Designing an antibody Fv against a bacterial histidine kinase

This site on a bacterial histidine kinase mixes charged and oily side chains. Arginines project from a helix beside an alanine and a phenylalanine, while nearby loops place prolines and methionines among acidic residues. The problem is how to cover a surface whose parts differ so much in their need for water.

Target sequence: MRITDVINHKGSAVVTARPDDDVAHLVGLLTDNNIGAVVVAGAHGDVAGIVGERDVVRALARFGAEVLGMPISAIMTPEVHTCGMDDDLADIAATMTELRIRHIPVLVDGHLAAIVSIGDLVKNRIDQLQSEQEHLVNYLHG

Starting Fv: VH: QVQLVQSGAEVKKPGASVKVSCKAFGYTFAYYDIHWVRQAPGQGLEWVGWINAYDGATNYAQKFQGRVTMTRDTSISTAYMELSRLRSDDTAVYYCARADGPEWALDIWGQGTMVTVSS VL: DIQMTQSPSSVSASVGDRVTIACRASESISDFLNWYQQRPGKAPQLLIYAADDLQSGVPSRFSGSGSGTDFTLTINSLQPEDFATYYCQQDKGLRWTFGGGTKLEIK

Backbone model:
Amino acid sequence: MRITDVINHKGSAVVTARPDDDVAHLVGLLTDNNIGAVVVAGAHGDVAGIVGERDVVRALARFGAEVLGMPISAIMTPEVHTCGMDDDLADIAATMTELRIRHIPVLVDGHLAAIVSIGDLVKNRIDQLQSEQEHLVNYLHG
Amino acid sequence: QVQLVQSGAEVKKPGASVKVSCKAFGYTFAYYDIHWVRQAPGQGLEWVGWINAYDGATNYAQKFQGRVTMTRDTSISTAYMELSRLRSDDTAVYYCARADGPEWALDIWGQGTMVTVSS
Amino acid sequence: DIQMTQSPSSVSASVGDRVTIACRASESISDFLNWYQQRPGKAPQLLIYAADDLQSGVPSRFSGSGSGTDFTLTINSLQPEDFATYYCQQDKGLRWTFGGGTKLEIK
Repeated sequence: MRITDVINHKGSAVVTARPDDDVAHLVGLLTDNNIGAVVVAGAHGDVAGIVGERDVVRALARFGAEVLGMPISAIMTPEVHTCGMDDDLADIAATMTELRIRHIPVLVDGHLAAIVSIGDLVKNRIDQLQSEQEHLVNYLHG
Repeated sequence: QVQLVQSGAEVKKPGASVKVSCKAFGYTFAYYDIHWVRQAPGQGLEWVGWINAYDGATNYAQKFQGRVTMTRDTSISTAYMELSRLRSDDTAVYYCARADGPEWALDIWGQGTMVTVSS
Repeated sequence: DIQMTQSPSSVSASVGDRVTIACRASESISDFLNWYQQRPGKAPQLLIYAADDLQSGVPSRFSGSGSGTDFTLTINSLQPEDFATYYCQQDKGLRWTFGGGTKLEIK
């Protein structure tokens, strides 16, 4: 299975923010869209970084309520790992697990096309294995 | 090869100002913070402040408030620290260092700039 | 400001020894603590961040532990290249501070 298969099932809508948006805006994006992370997009559609709920919680622990007025660039992870539409789902899931990455942007020709979570990839892998198990059981009994 | 390259050593008289530059190579300068840390001869490390390279926002250690100004020029990937009204106890090596958002640790350091203030 | 107290201020040890360096914060800083190594005449280098996370490229003989106010850096099986000064540094809030440093001398 490839990353494009996850995106075709999940959809390709991507919530983004700019580096100079404030953290209060980010909290709104996460809440309004019921998502754990957003991609931070540069002026040319490039990926500047990624920022999520965990980053907000740690920044609140570090700075207190003052963080809400800080720019997203101050708490985002820059230079994020990305993947392509044709990348193998299991390989990307393994990489994300090894590097402790929860979300990965998907690029097409250097531009942001989608975002997938480790949960998206793990769910698809579990569903694939369960389907294979059912086919094997049916073959043996049939 | 990610690195920070600083301007050369400076000798100043008390009351003068000094401006140290820090040029970034091998990464997207605007997406990381730059911190300044100094070390007087034979002494430990002392944090001076930081600048967000994207929007230019700054935070300074209290003892430097009113004497230090940090700026940057994203077009040439360069950060600056200016220290005014120099005193002999400002004699130190001044380092710039990079930090990223959630880790905030100083993962890449410049080579240091010796600033000598002598009467 | 949060004060960082390192102990000992210096230590002398042999190659192969286990060395432990302590760092205490004047108030709780959760895990917002970093360790740096500075060899003579060189810029500091990051060893450990977030109290116990090893920076990429740092040998596994280095480890960190602690949370709140009490932190330790441990060097297992000391090597000649570990001759340096070690600094802890808190990064909680808007104003950061370093410990006074611990000079490690190899016998």

Every structure and outcome here is a computed prediction, with no binding measurement behind it. Binder residues are marked HC for the heavy chain and LC for the light chain, and numbering is sequential along each chain. Each variant is compared with the parent sequence, meaning the best design up to that point.

In the starting model, CDR-H1 and CDR-H2 face the region around target P19, S73 and M76 to E79. CDR-L1 and CDR-L3 face the helix bearing target R58, A61, R62 and F63, and CDR-H3 reaches both areas.

The variant LC D31K/K92R comes out behind in the prediction and is set aside. In CDR-L1, LC D31 forms a salt bridge with target R58, whereas lysine finds no stable partner. LC position 92, in CDR-L3, only grazes target A61 and R62 with either side chain. LC F32 also loses contact with target R58, although CDR-H3 gains contacts with target R58 and A59. Reversing the charge beside an arginine is the likelier cause, but the edits are not separated.

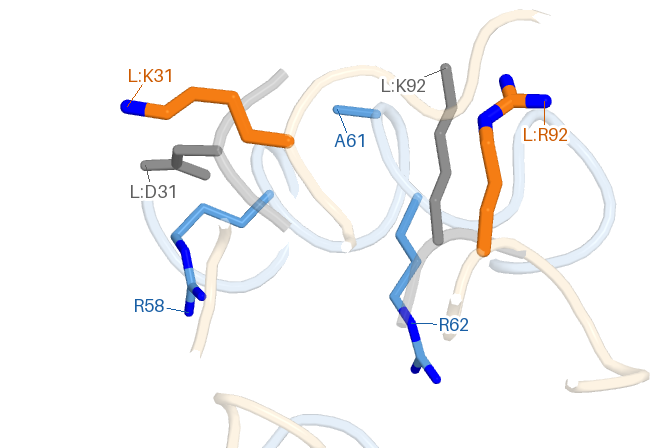
LC D31K/K92R is shown with target R58, A61 and R62, with old side chains in gray, new ones in orange and target residues in blue. Each close-up shows one of several predicted models, with close polar atoms joined by dashes; the text goes by what most predictions agree on, which may be fewer bonds.

LC L94F, in CDR-L3, comes out ahead in the prediction. Leucine rests against target F63 alone, while phenylalanine keeps that contact and extends to target E66 and M70. The broader ring probably covers more of this partly nonpolar patch. This variant becomes the parent sequence.

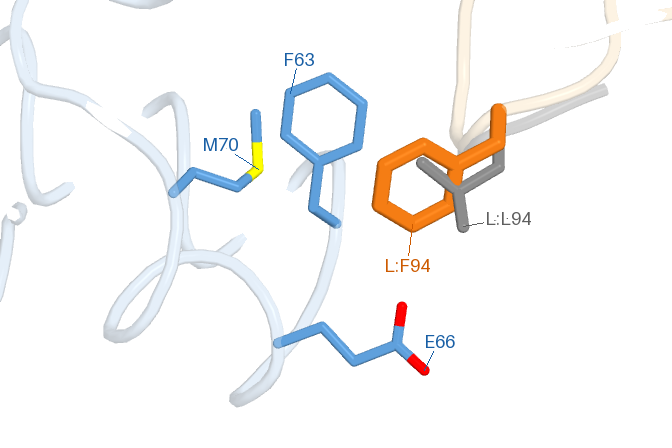
LC L94F is shown with target F63, E66 and M70.

HC T28V/LC F32W puts the variant far behind, and neither edit is kept. In the parent sequence, HC T28 in CDR-H1 hydrogen-bonds to target E79, and LC F32 in CDR-L1 lies against target R58, A61 and R62. The variant cannot be placed reliably on the target, so its contacts are unknown. Valine removes a hydroxyl and tryptophan may crowd the helix; either could contribute.

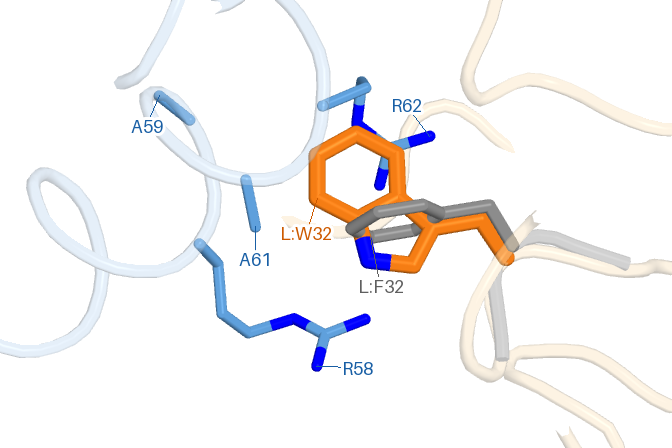
LC F32W is overlaid on the parent sequence's pose, beside target R58, A59, A61 and R62.

HC G101I/LC D91R falls far behind in the prediction, leaving the parent sequence unchanged. HC G101 in CDR-H3 skims target A74, I75 and M76, while LC D91 in CDR-L3 holds target R62 through a salt bridge and a backbone hydrogen bond. No trustworthy arrangement emerges for the variant. Plausibly, isoleucine lacks room, or the new arginine repels target R62, or both.

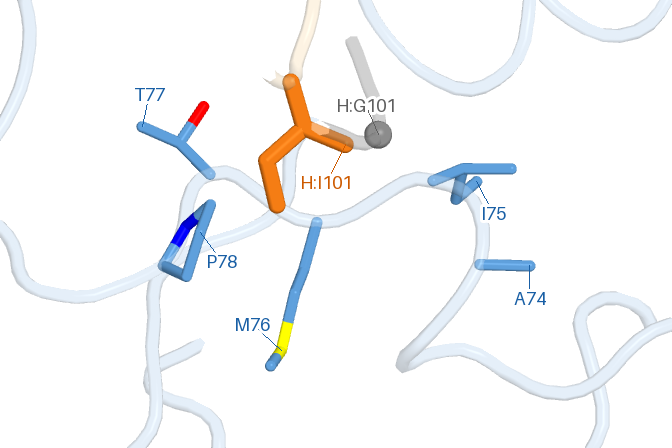
HC G101I is overlaid on the parent sequence's pose, beside target A74 through P78.

With HC D33F/LC S30L, the variant moves ahead. Neither original residue, in CDR-H1 and CDR-L1 respectively, touches the target consistently. Now HC F33 meets target A74 and LC L30 meets target A61. Elsewhere, HC Y54 gains contact with target S73 and HC W104 loses target I75. Covering exposed alanines with nonpolar side chains is a reasonable explanation, though neither edit can take the credit alone. Both enter the parent sequence.

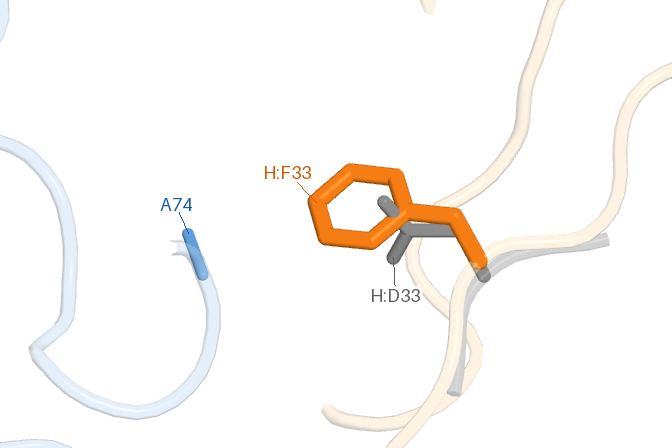
HC D33F is shown with target A74.

The prediction places HC N52I/LC G93I far behind, so both edits are dropped. HC N52 in CDR-H2 only brushes target P71, S73 and A74, while the backbone of LC G93 in CDR-L3 hydrogen-bonds to the backbone of target R62. The variant's placement is too uncertain to read contacts from. Glycine allows backbone shapes that branched isoleucine resists, so a distorted CDR-L3 is plausible, though the HC edit may also contribute.

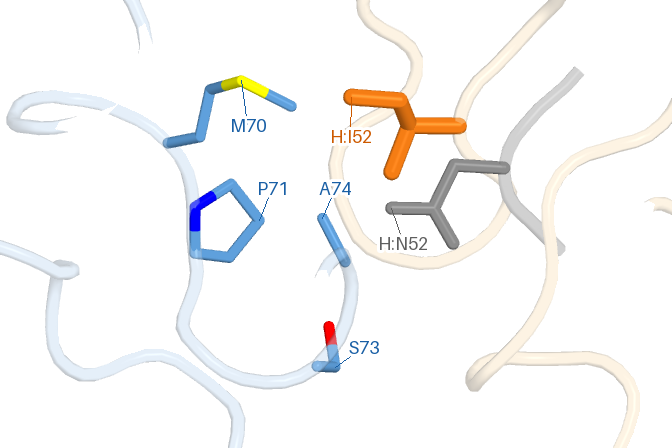
HC N52I is shown with target M70, P71, S73 and A74.

HC Y31W/Y32H, in CDR-H1, comes out about level and is not carried forward. Tryptophan retains the tyrosine's contacts with target A48 and M76 and adds target P19, S73 and P78. Histidine stays against target P78 but gives up target E79. A gain and a loss may cancel, or neither may matter much. Touching more of the target does not by itself improve predicted binding.

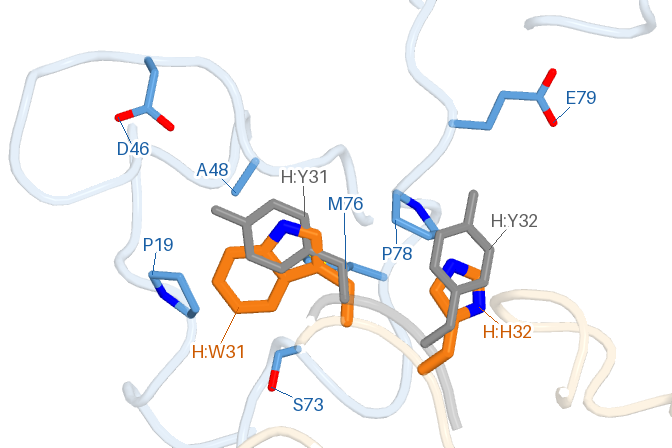
HC Y31W/Y32H is shown with target P19, A48, S73, M76, P78 and E79.

HC Y31R/LC G93S ends up behind, and the parent sequence stays. Arginine keeps target A48 and loses M76, but forms a salt bridge with target D46 and hydrogen bonds to the backbone of target V47 and P78. Serine gives up the backbone bond to target R62 and merely grazes F63. Elsewhere, LC D53 pairs with target R100, and HC T28 loses its hydrogen bonds to target E79. The new polar contacts apparently fail to repay these losses.

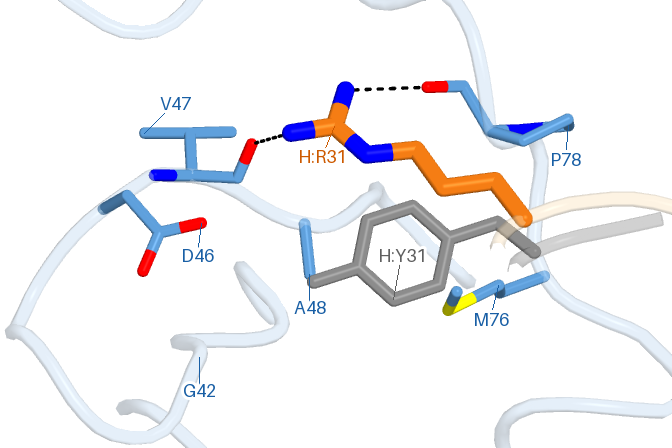
HC Y31R is shown with target D46, V47, A48, M76 and P78.

HC F33M finishes roughly even with the parent sequence, which keeps phenylalanine. The ring touches target A74, whereas methionine makes no lasting contact. That contact therefore seems dispensable, suggesting that the earlier gain owed more to LC L30 or to removing the aspartate.

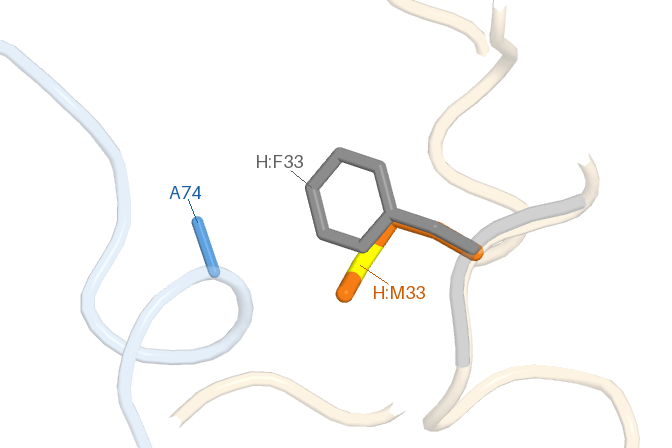
HC F33M is shown with target A74.

For HC E103D, in CDR-H3, the prediction is essentially unchanged, and glutamate stays. Its backbone hydrogen bond to target R62 gives way to a glancing contact, while LC D53 gains a salt bridge with target R100. Either acidic side chain appears acceptable here.

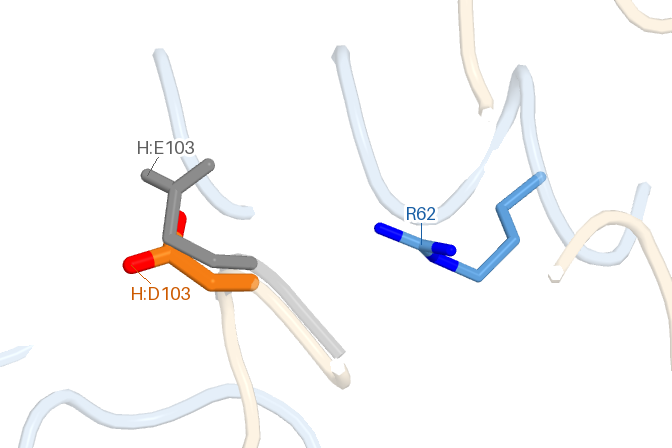
HC E103D is shown with target R62.

LC F32Y comes out far behind and is discarded. Phenylalanine lies across target R58, A61 and R62. Tyrosine hydrogen-bonds to the backbone of target R58 but rests against R62 alone. Accommodating the hydroxyl probably shifts the ring out of a close fit, at a cost the new bond cannot cover.

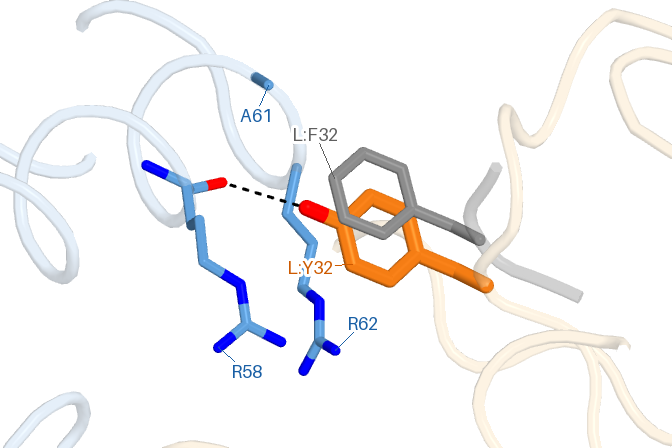
LC F32Y is shown with target R58, A61 and R62.

LC F32Q also lands far behind and is not kept. No dependable complex is modelled once glutamine replaces the ring that covers target R58, A61 and R62. Together with the tyrosine variant, and less directly the tryptophan one, this suggests a need for a nonpolar ring of phenylalanine's size.

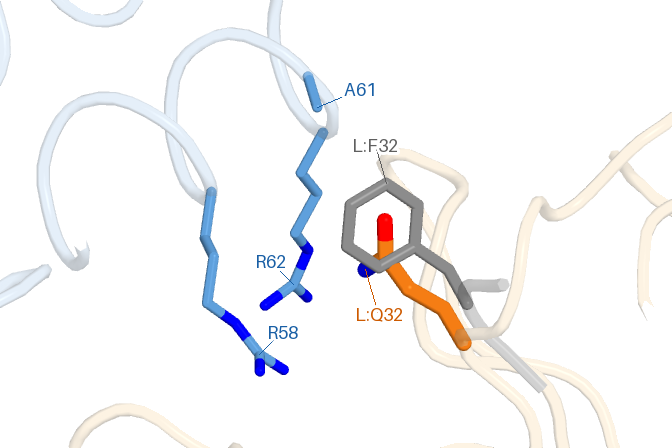
LC F32Q is shown with target R58, A61 and R62.

HC Y31D/P102F drops far behind, and neither edit survives. At HC position 31, aspartate keeps target M76 and trades A48 for P78. In CDR-H3, proline sits against target M76 and T77, whereas phenylalanine meets target D55 instead. HC T28 also loses a hydrogen bond to target E79. Removing proline may reshape the loop, and aspartate may be repelled by target D46 and E79, but the effects cannot be separated.

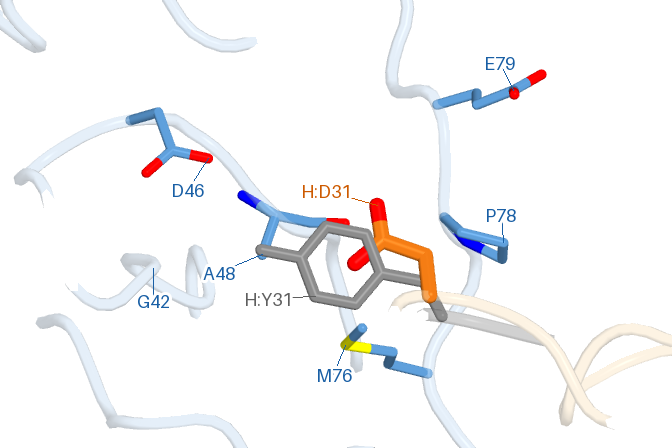
HC Y31D is shown with target D46, A48, M76, P78 and E79.

HC N52F/LC W96S comes out ahead in the prediction and becomes the parent sequence. Where asparagine only brushes the surface, HC F52 settles against target S73 and A74, and HC Y31 gains target P19. LC position 96, in CDR-L3, has no consistent target contact before or after. A flat ring may suit this surface, but the LC edit could help indirectly. The earlier isoleucine variant differs in shape and also changes LC G93, so it does not rule out a nonpolar residue here.

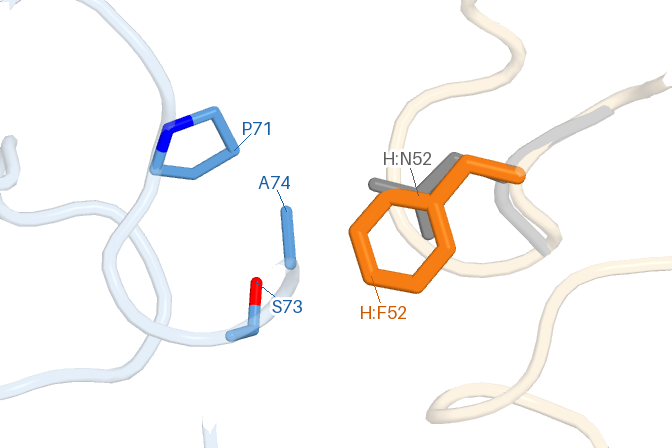
HC N52F is shown with target P71, S73 and A74.

This last variant is the best overall, carrying HC D33F/N52F and LC S30L/L94F/W96S. It comes out far ahead of the starting Fv in the prediction, with a confidently modelled interface.

Final Fv: VH: QVQLVQSGAEVKKPGASVKVSCKAFGYTFAYYFIHWVRQAPGQGLEWVGWIFAYDGATNYAQKFQGRVTMTRDTSISTAYMELSRLRSDDTAVYYCARADGPEWALDIWGQGTMVTVSS VL: DIQMTQSPSSVSASVGDRVTIACRASESILDFLNWYQQRPGKAPQLLIYAADDLQSGVPSRFSGSGSGTDFTLTINSLQPEDFATYYCQQDKGFRSTFGGGTKLEIK

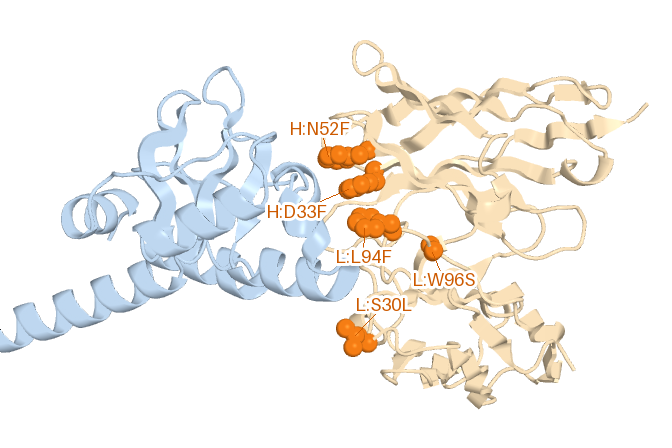
The whole final complex is shown with the target in pale blue, the binder in pale orange and side chains that differ from the start as orange spheres.

Along the target helix, the predictions favor acidic partners for the arginines: LC D31 for target R58 and LC D91 for target R62. Around those pairs they favor nonpolar cover, most clearly LC F32 across target R58, A61 and R62, and LC F94 against target F63 and M70. LC L30 on target A61 and HC F52 on target S73 and A74 fit the same pattern, though each arrives with a second edit. HC position 33 accepts phenylalanine or methionine, and HC position 103 either acid.

The predictions also favor keeping rings at HC positions 31 and 32, and keeping HC G101, HC P102 and LC G93 where the loops approach the target, although that evidence comes from paired edits. They argue against positive charges facing the target arginines, bulk in place of those glycines, and, most directly, polar groups at LC position 32.